# Side-chain changes in a minibinder for FlbT

The target is the flagellar biosynthesis repressor FlbT from Hyphomonas.

Target sequence: MPLKLSLKPGETFVVNGAVVRNGDRRGVLLLENQARVLREKDILRPTDATTPVRRAYFAVMQMYLLGEIDGPAYTQAAEAITTLLATVQSPAEREAVLEISADVAAADLYRALSRCRKLMALETNGAG

Starting binder: MREAFEKVAREVGEAAALGDPVSLAAAAFFDRQFKEIYAAGDEGKLRRLLYIFRFLLRYLESQ

Computed backbone of the complex, before any changes:
């Protein structure tokens, strides 16, 4: 099923490493095949990677955007995942973090990012 | 890499014997993933999972 991207005016996103910025009007793109896509709202700046889960997200995001599975971003991801696992308190959260590690090991980086986002939402849901 | 995997599995199991929730969760997850990795023959996934768990083992040792 194609991925539908509804785009705000001026919105930036990344497709397969290319940074794309939408023009002055709302638009819709249909991606007919699998691609490495991140919406502007899902791009985390290094200065915003200030919590254990945000640091894990940032490192996995770098792996994803660079197509890197065994370099510096991967080392950062391993460190961040370990810290996050030690920080979370509930059995459900511990399982979610371990699933992130399995997805990273499988190079299923988009799913790893989705799992990170769910945990991040618990931190920042009220503030957006 | 079988030998490295078995060493890490043993060390995670030994940490889990301390009974803390992180070690127990990690050991159960590691055991589950071992079966899947060997069934698939995915050496790359195995190497990456072992790498991640070495950071976990260092953390557990520091406790």
């Amino acid at each position: 099923m194609p991925l539908k991207l509804s785009l705000k005016p001026g919105e930036t996103f990344v497709v397969n490493g290319a940074v794309v910025r939408n023009g002055d009007r709302r638009g819709v793109l249909l991606l007919e095949n699998q691609a490495r896509v991140l919406r502007e709202k899902d791009i985390l700046r290094p200065t915003d990677a200030t919590t254990p889960v945000r640091r894990a997200y940032f490192a996995v995001m770098q792996m994803y955007l660079l197509g890197e599975i065994d370099g510096p971003a991967y080392t950062q991801a391993a460190e961040a995942i370990t810290t996050l696992l030690a920080t979370v308190q509930s059995p459900a959260e511990r399982e979610a973090v371990l699933e992130i590690s399995a997805d990273v090991a499988a190079a299923d980086l988009y799913r790893a990012l989705s799992r990170c986002r769910k945990l991040m939402a618990l931190e920042t849901n009220g503030a957006g | 890499m079988r030998e490295a995997f078995e060493k890490v599995a043993r060390e995670v199991g030994e940490a889990a014997a301390l009974g803390d929730p992180v070690s127990l969760a990690a050991a159960a997850f590691f055991d589950r993933q071992f079966k899947e990795i060997y069934a698939a023959g995915d050496e790359g996934k195995l190497r990456r999972l072992l790498y991640i768990f070495r950071f976990l083992l260092r953390y557990l040792e520091s406790q």

All structures and binding changes here are computed predictions for each candidate, and none has been measured.

1. What does A25Q do in the binder's second helix, where alanine rests against the target's R94? Prediction: a large gain. Glutamine hydrogen bonds to the target's R94 and E95 and to the backbone of P91, while also lying against that proline. Nearby, binder V22 now meets target R94, and binder F30 meets target L98. A long amide side chain can both donate and accept hydrogen bonds, which probably suits this polar patch. This candidate becomes the current lead.

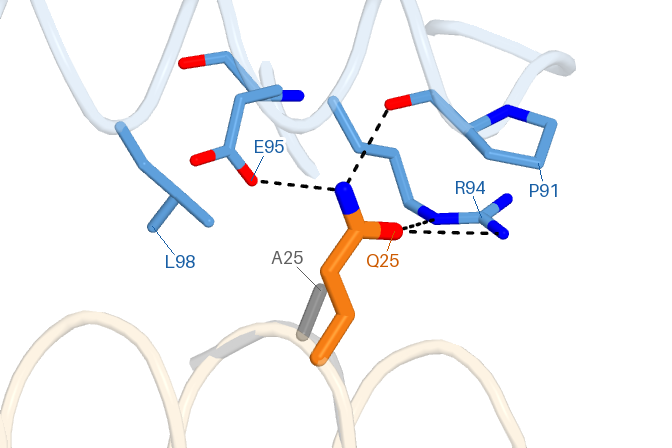
A25Q beside target P91, R94 and E95, with the old side chain in gray, the new one in orange and target residues in blue. Dashes in these pictures mark polar contacts in a single prediction; the discussion ignores those that don't recur across predictions.

2. Binder R48, in the third helix, touches target I69, Y74 and A105, with backbone-mediated hydrogen bonds to Y74 and A105. How does R48F fare? Prediction: a large loss. Phenylalanine stays against Y74 and A105 but gives up I69 and the bond to the A105 backbone. Binder Q25 also stops packing against target P91, and binder I52 leaves target V104. The ring likely cannot replace arginine's reach and polar tip.

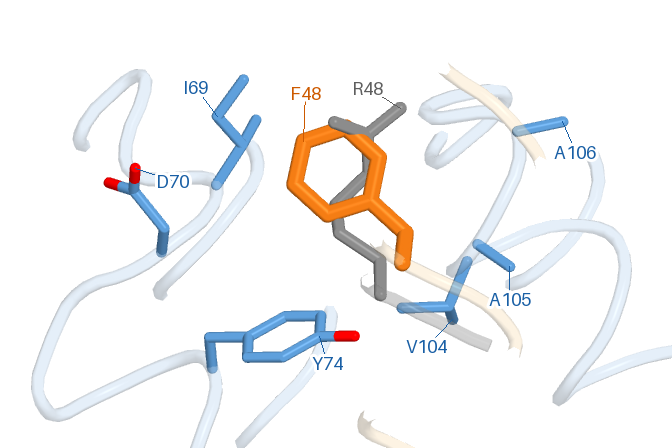
R48F among target I69, D70, Y74 and A105.

3. What happens with Q25V, which replaces the glutamine bonded to target P91, R94 and E95? Prediction: the effect is strongly negative. The binder cannot be placed reliably on the target, so there are no new contacts to interpret. Valine is short and its side chain cannot form hydrogen bonds, so losing the polar network is a plausible cause.

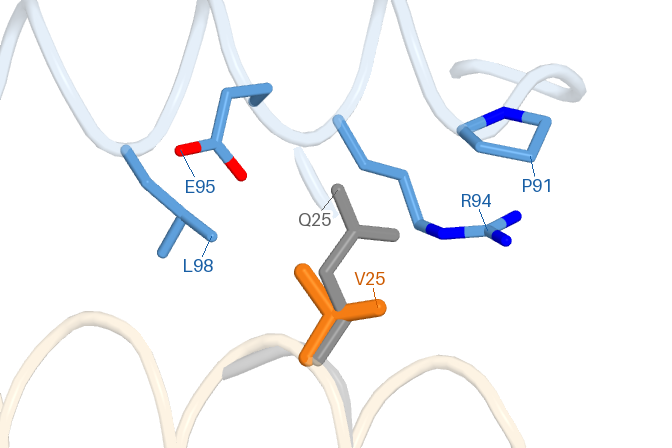
Q25V superimposed on the current lead's pose, near target P91, R94 and E95.

4. Binder F30 lies against target L98. Does adding a hydroxyl through F30Y matter? Prediction: essentially no change. Tyrosine keeps the L98 contact and adds a hydrogen bond to target S101. That bond may only repay the cost of taking the hydroxyl out of water. The current lead keeps F30.

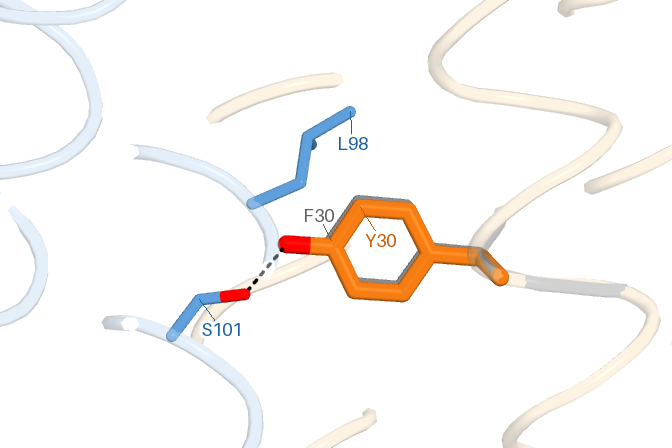
F30Y next to target L98 and S101.

5. How does Y51W play out in the third helix, where tyrosine covers target Y74 and A78 and hydrogen bonds to T75? Prediction: a loss. Tryptophan still meets Y74 and A78, but the T75 bond disappears. Binder K45 also parts from target A105, and binder R48 from target I69, suggesting that the larger ring disturbs how this helix sits.

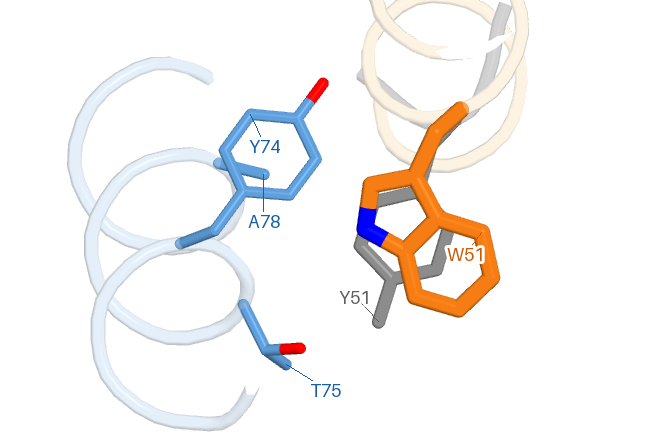
Y51W facing target Y74, T75 and A78.

6. Near the binder's C-terminus, Y59 touches target T82 and A86. What follows from Y59M? Prediction: a neutral effect. Methionine reaches the same target residues, so a flexible nonpolar chain appears to serve about as well as an aromatic ring here. The mutation is not carried forward.

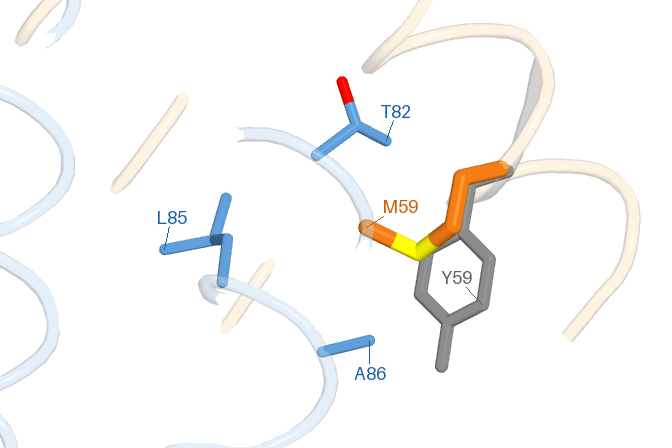
Y59M alongside target T82, L85 and A86.

7. What about Y51H, which puts a smaller ring where tyrosine contacts target Y74, T75 and A78? Prediction: the effect is negative. Histidine sits against Y74 and hydrogen bonds to it, but no longer engages T75 or A78. It may surrender tyrosine's useful contacts while still occupying much of the space between the helices.

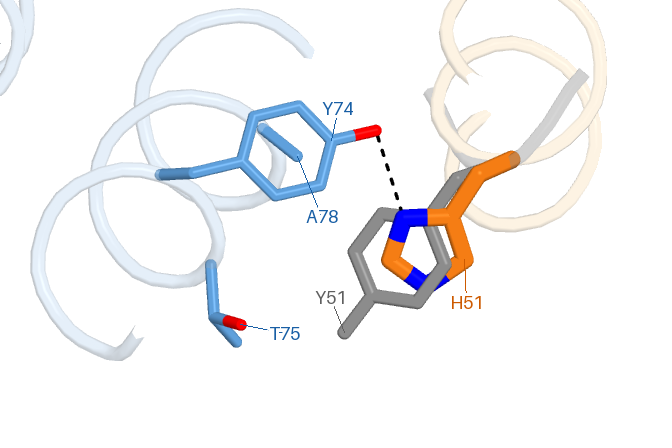
Y51H with target Y74, T75 and A78.

8. Binder Q25 bonds to target R94, E95 and the P91 backbone. How does a negative charge, Q25D, compare? Prediction: a loss. Aspartate lies against R94 and forms a salt bridge with it, but the links to P91 and E95 are gone. It is shorter than glutamine, lacks a side-chain donor and may be repelled by E95, so the charge pair probably cannot make up for the missing network.

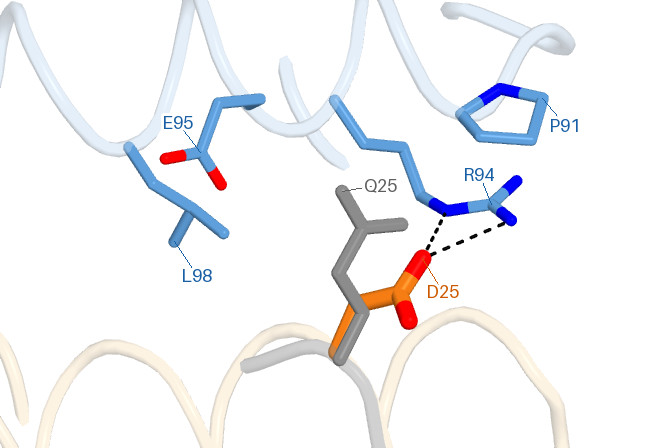
Q25D near target P91, R94 and E95.

9. What if Y51G removes the side chain that meets target Y74, T75 and A78? Prediction: a gain. Glycine only grazes Y74, but its neighbors pick up contacts. Binder R48 forms a salt bridge with target D70, binder I52 makes a backbone hydrogen bond with target Y74, and binder F55 reaches target T75. All the rings tried here may keep the helix from settling, with tyrosine compensating best. Y51G joins A25Q in the current lead.

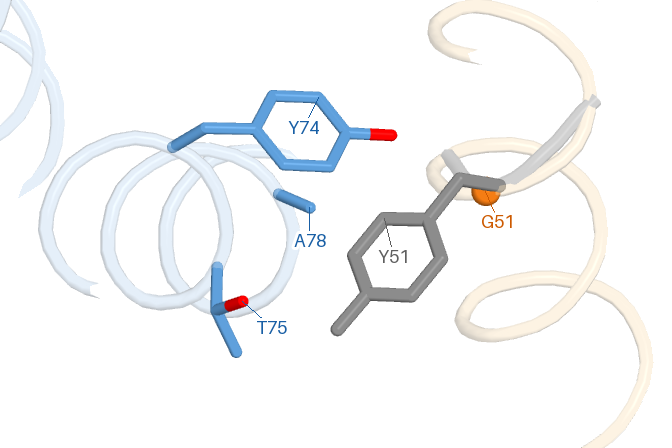
Y51G opposite target Y74, T75 and A78.

10. Binder L56 sits against target T82 and L85. Does switching to its isomer, L56I, make a difference? Prediction: the effect is positive. Isoleucine touches the same residues, so the contacts alone do not explain the result. Branching closer to the backbone might fit this surface more snugly. The current lead is now A25Q+Y51G+L56I.

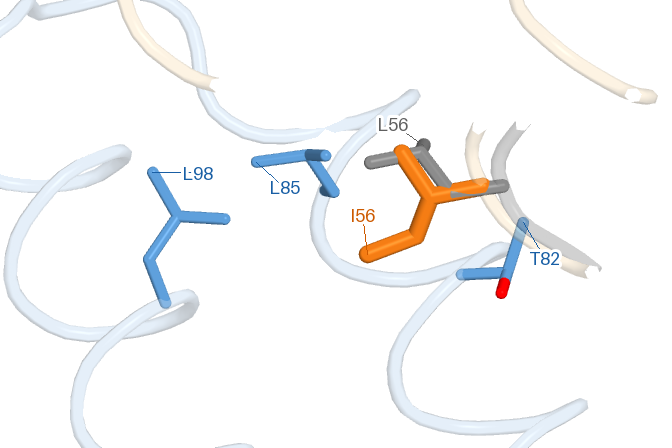
L56I beside target T82, L85 and L98.

11. With Y51G+L56I in place, binder F30 still leans on target L98. What does F30Y do in this setting? Prediction: no appreciable change. Tyrosine again holds L98 and hydrogen bonds to target S101. Seeing this in both backgrounds suggests that the hydroxyl is tolerated but adds little, and phenylalanine stays.

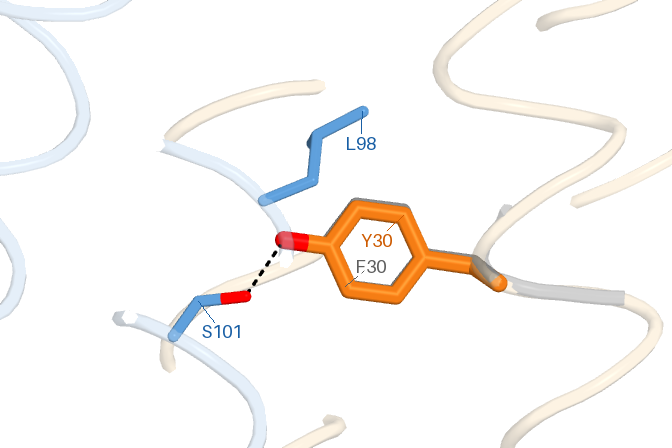
F30Y in the A25Q+Y51G+L56I background, with target L98 and S101.

12. Binder Q33 only brushes target A102. What comes of the longer, positively charged side chain in Q33R? Prediction: about level with the current lead. Arginine forms a salt bridge with target E99. Charge pairs at the edge of an interface compete with water and restrain flexible side chains, which may cancel the benefit here. Q33 is retained.

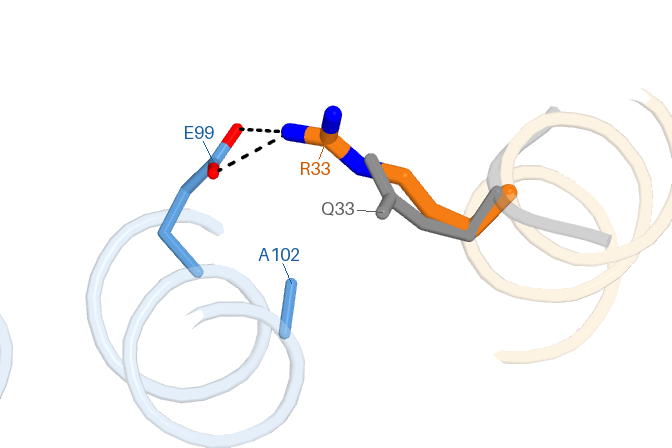
Q33R near target E99 and A102.

13. How does Y59D fare, putting a short acid in place of the ring that touches target T82 and A86? Prediction: neither a gain nor a loss. Aspartate keeps T82 and lets go of A86. Together with the methionine result, this suggests that binder position 59 contributes little despite being in contact. The current lead keeps its tyrosine.

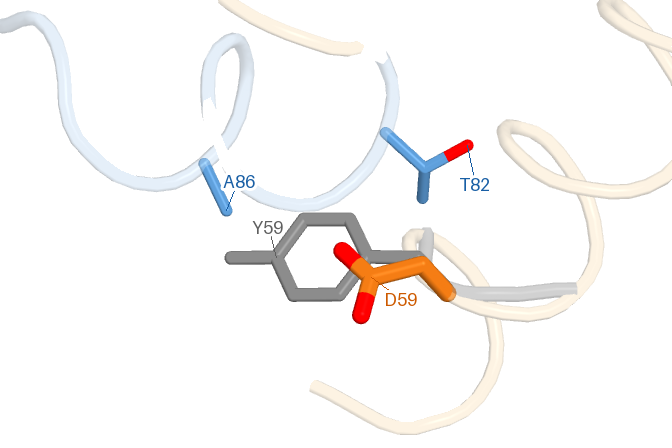
Y59D next to target T82 and A86.

14. Binder I52 nestles among target Y74, A78, S101 and V104, with a backbone hydrogen bond to Y74. What is the effect of I52F? Prediction: a large loss. The ring keeps those neighbors and adds target I81 and A105. Binder R48, however, leaves Y74 and bonds to the backbones of target I69 and V104, while binder K45 loses target A105. The extra bulk probably forces the surrounding residues into a poorer arrangement, even though the new side chain touches more of the target.

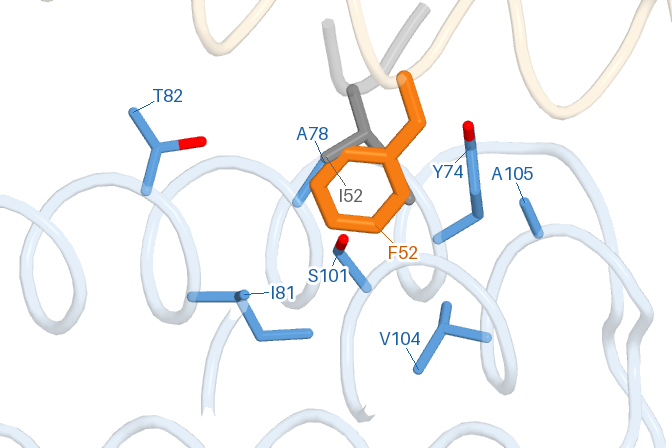
I52F amid target Y74, A78, I81, S101, V104 and A105.

15. What does the unbranched chain of I52M do where isoleucine meets target Y74, A78, S101 and V104? Prediction: a negative effect. Methionine touches the same set plus A105, but lacks the backbone bond to Y74. Again binder R48 separates from target Y74 and binder K45 from target A105, and added contacts along the second helix do not compensate. This pocket seems to prefer isoleucine's compact shape, with flexible methionine less disruptive than phenylalanine.

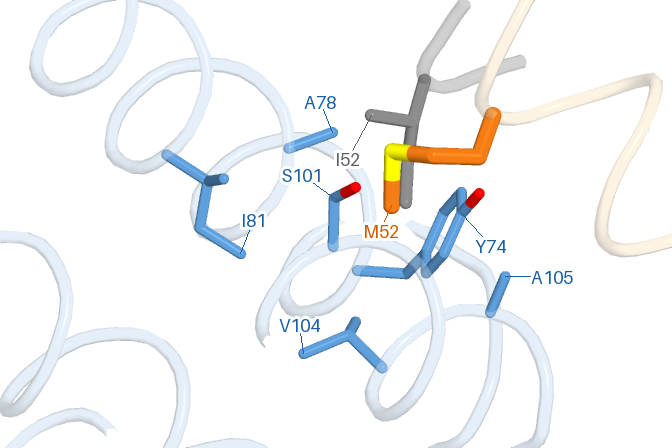
I52M surrounded by target Y74, A78, S101, V104 and A105.

16. Binder R48 spans target I69, D70, Y74 and A105, and hydrogen bonds to the A105 backbone. How does R48K, which keeps the charge, compare? Prediction: the loss is large. Lysine bonds to the I69 backbone and keeps the backbone link with Y74, but drops the A105 bond and no longer lies against D70 or Y74. Binder I52 also loses target A78 and its bond to Y74. Given the phenylalanine result too, this site likely depends on arginine's broad guanidinium group, which can both pack and donate hydrogen bonds.

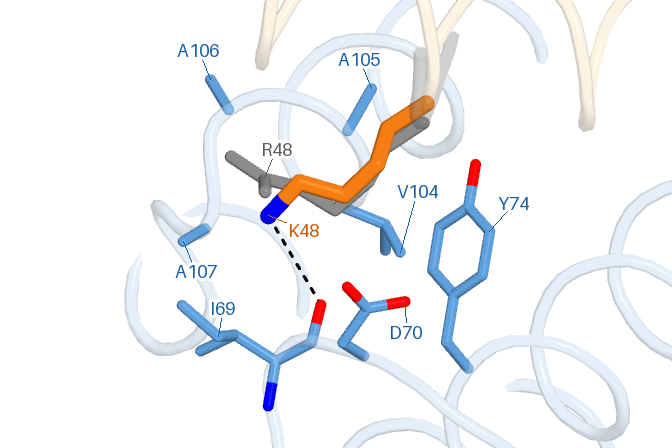
R48K among target I69, D70, Y74 and A105.

17. In the second helix, binder F29 lies across target L98, E99 and A102. What happens with F29V? Prediction: a strongly negative effect. Valine reaches only L98. Binder Q25 loses its bond to target E95, binder F30 leaves target L98, and binder K45 leaves target A105, although binder R32 gains a salt bridge with target E99. The broad ring probably both covers this surface and steadies its neighbors.

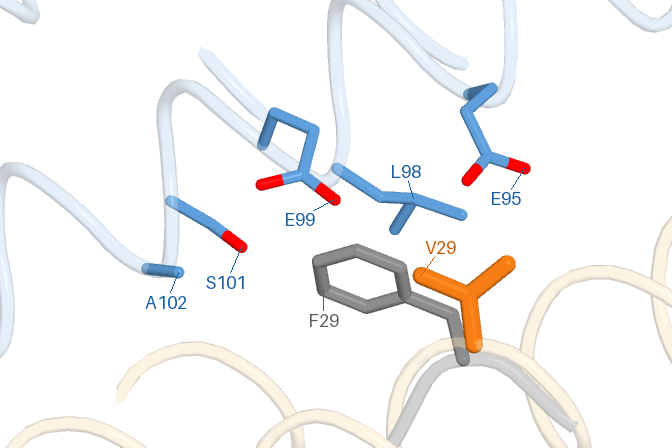
F29V facing target E95, L98, E99 and A102.

18. Binder R47 forms a salt bridge with target D70. Does removing its charge with R47N matter? Prediction: little or no change. Asparagine gives up the bridge and makes only glancing contact with target Y74. As at binder position 33, the charge pair appears dispensable, perhaps because water screens it. The current lead stays as it is.

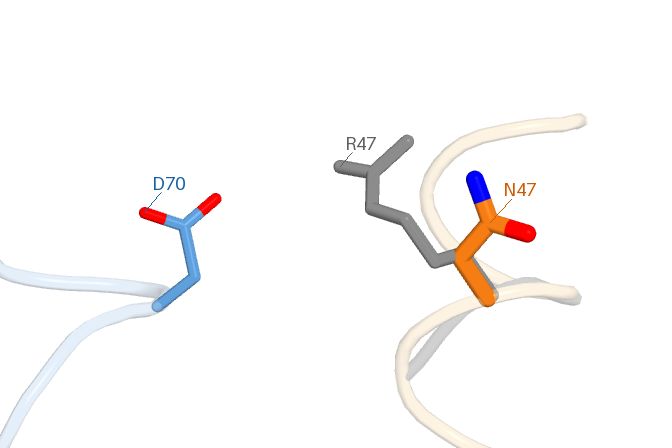
R47N near target D70.

The best design overall is A25Q+Y51G+L56I, a large predicted gain over the starting binder, with a confidently modelled interface.

Final sequence: MREAFEKVAREVGEAAALGDPVSLQAAAFFDRQFKEIYAAGDEGKLRRLLGIFRFILRYLESQ

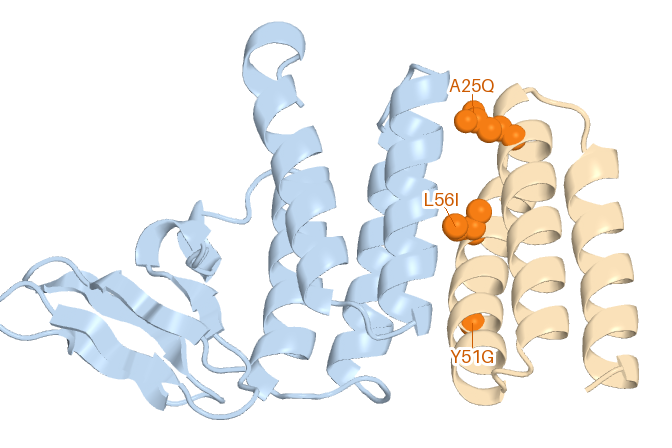
The final complex, with FlbT in pale blue, the binder in pale orange and the changes A25Q+Y51G+L56I as orange spheres.

So what does FlbT want from a binder? On the binder's second helix, the predictions favor glutamine at 25, to hydrogen bond with target P91, R94 and E95, and phenylalanine at 29, to cover target L98, E99 and A102. On the third helix, they favor arginine at 48, reaching from the target's I69 and D70 loop to A105, and compact isoleucines at 52 and 56, the first between target Y74 and V104 and the second against T82 and L85. Glycine does best of the residues tried at binder position 51, apparently by making room for its neighbors.

The predictions argue against shorter side chains at binder positions 25 and 29, lysine or phenylalanine at 48, rings at 51, and longer or bulkier residues at 52. They are largely indifferent to the changes tried at 30, 33, 47 and 59. An extra hydrogen bond or salt bridge at those sites appears to matter less than keeping the central side chains seated together.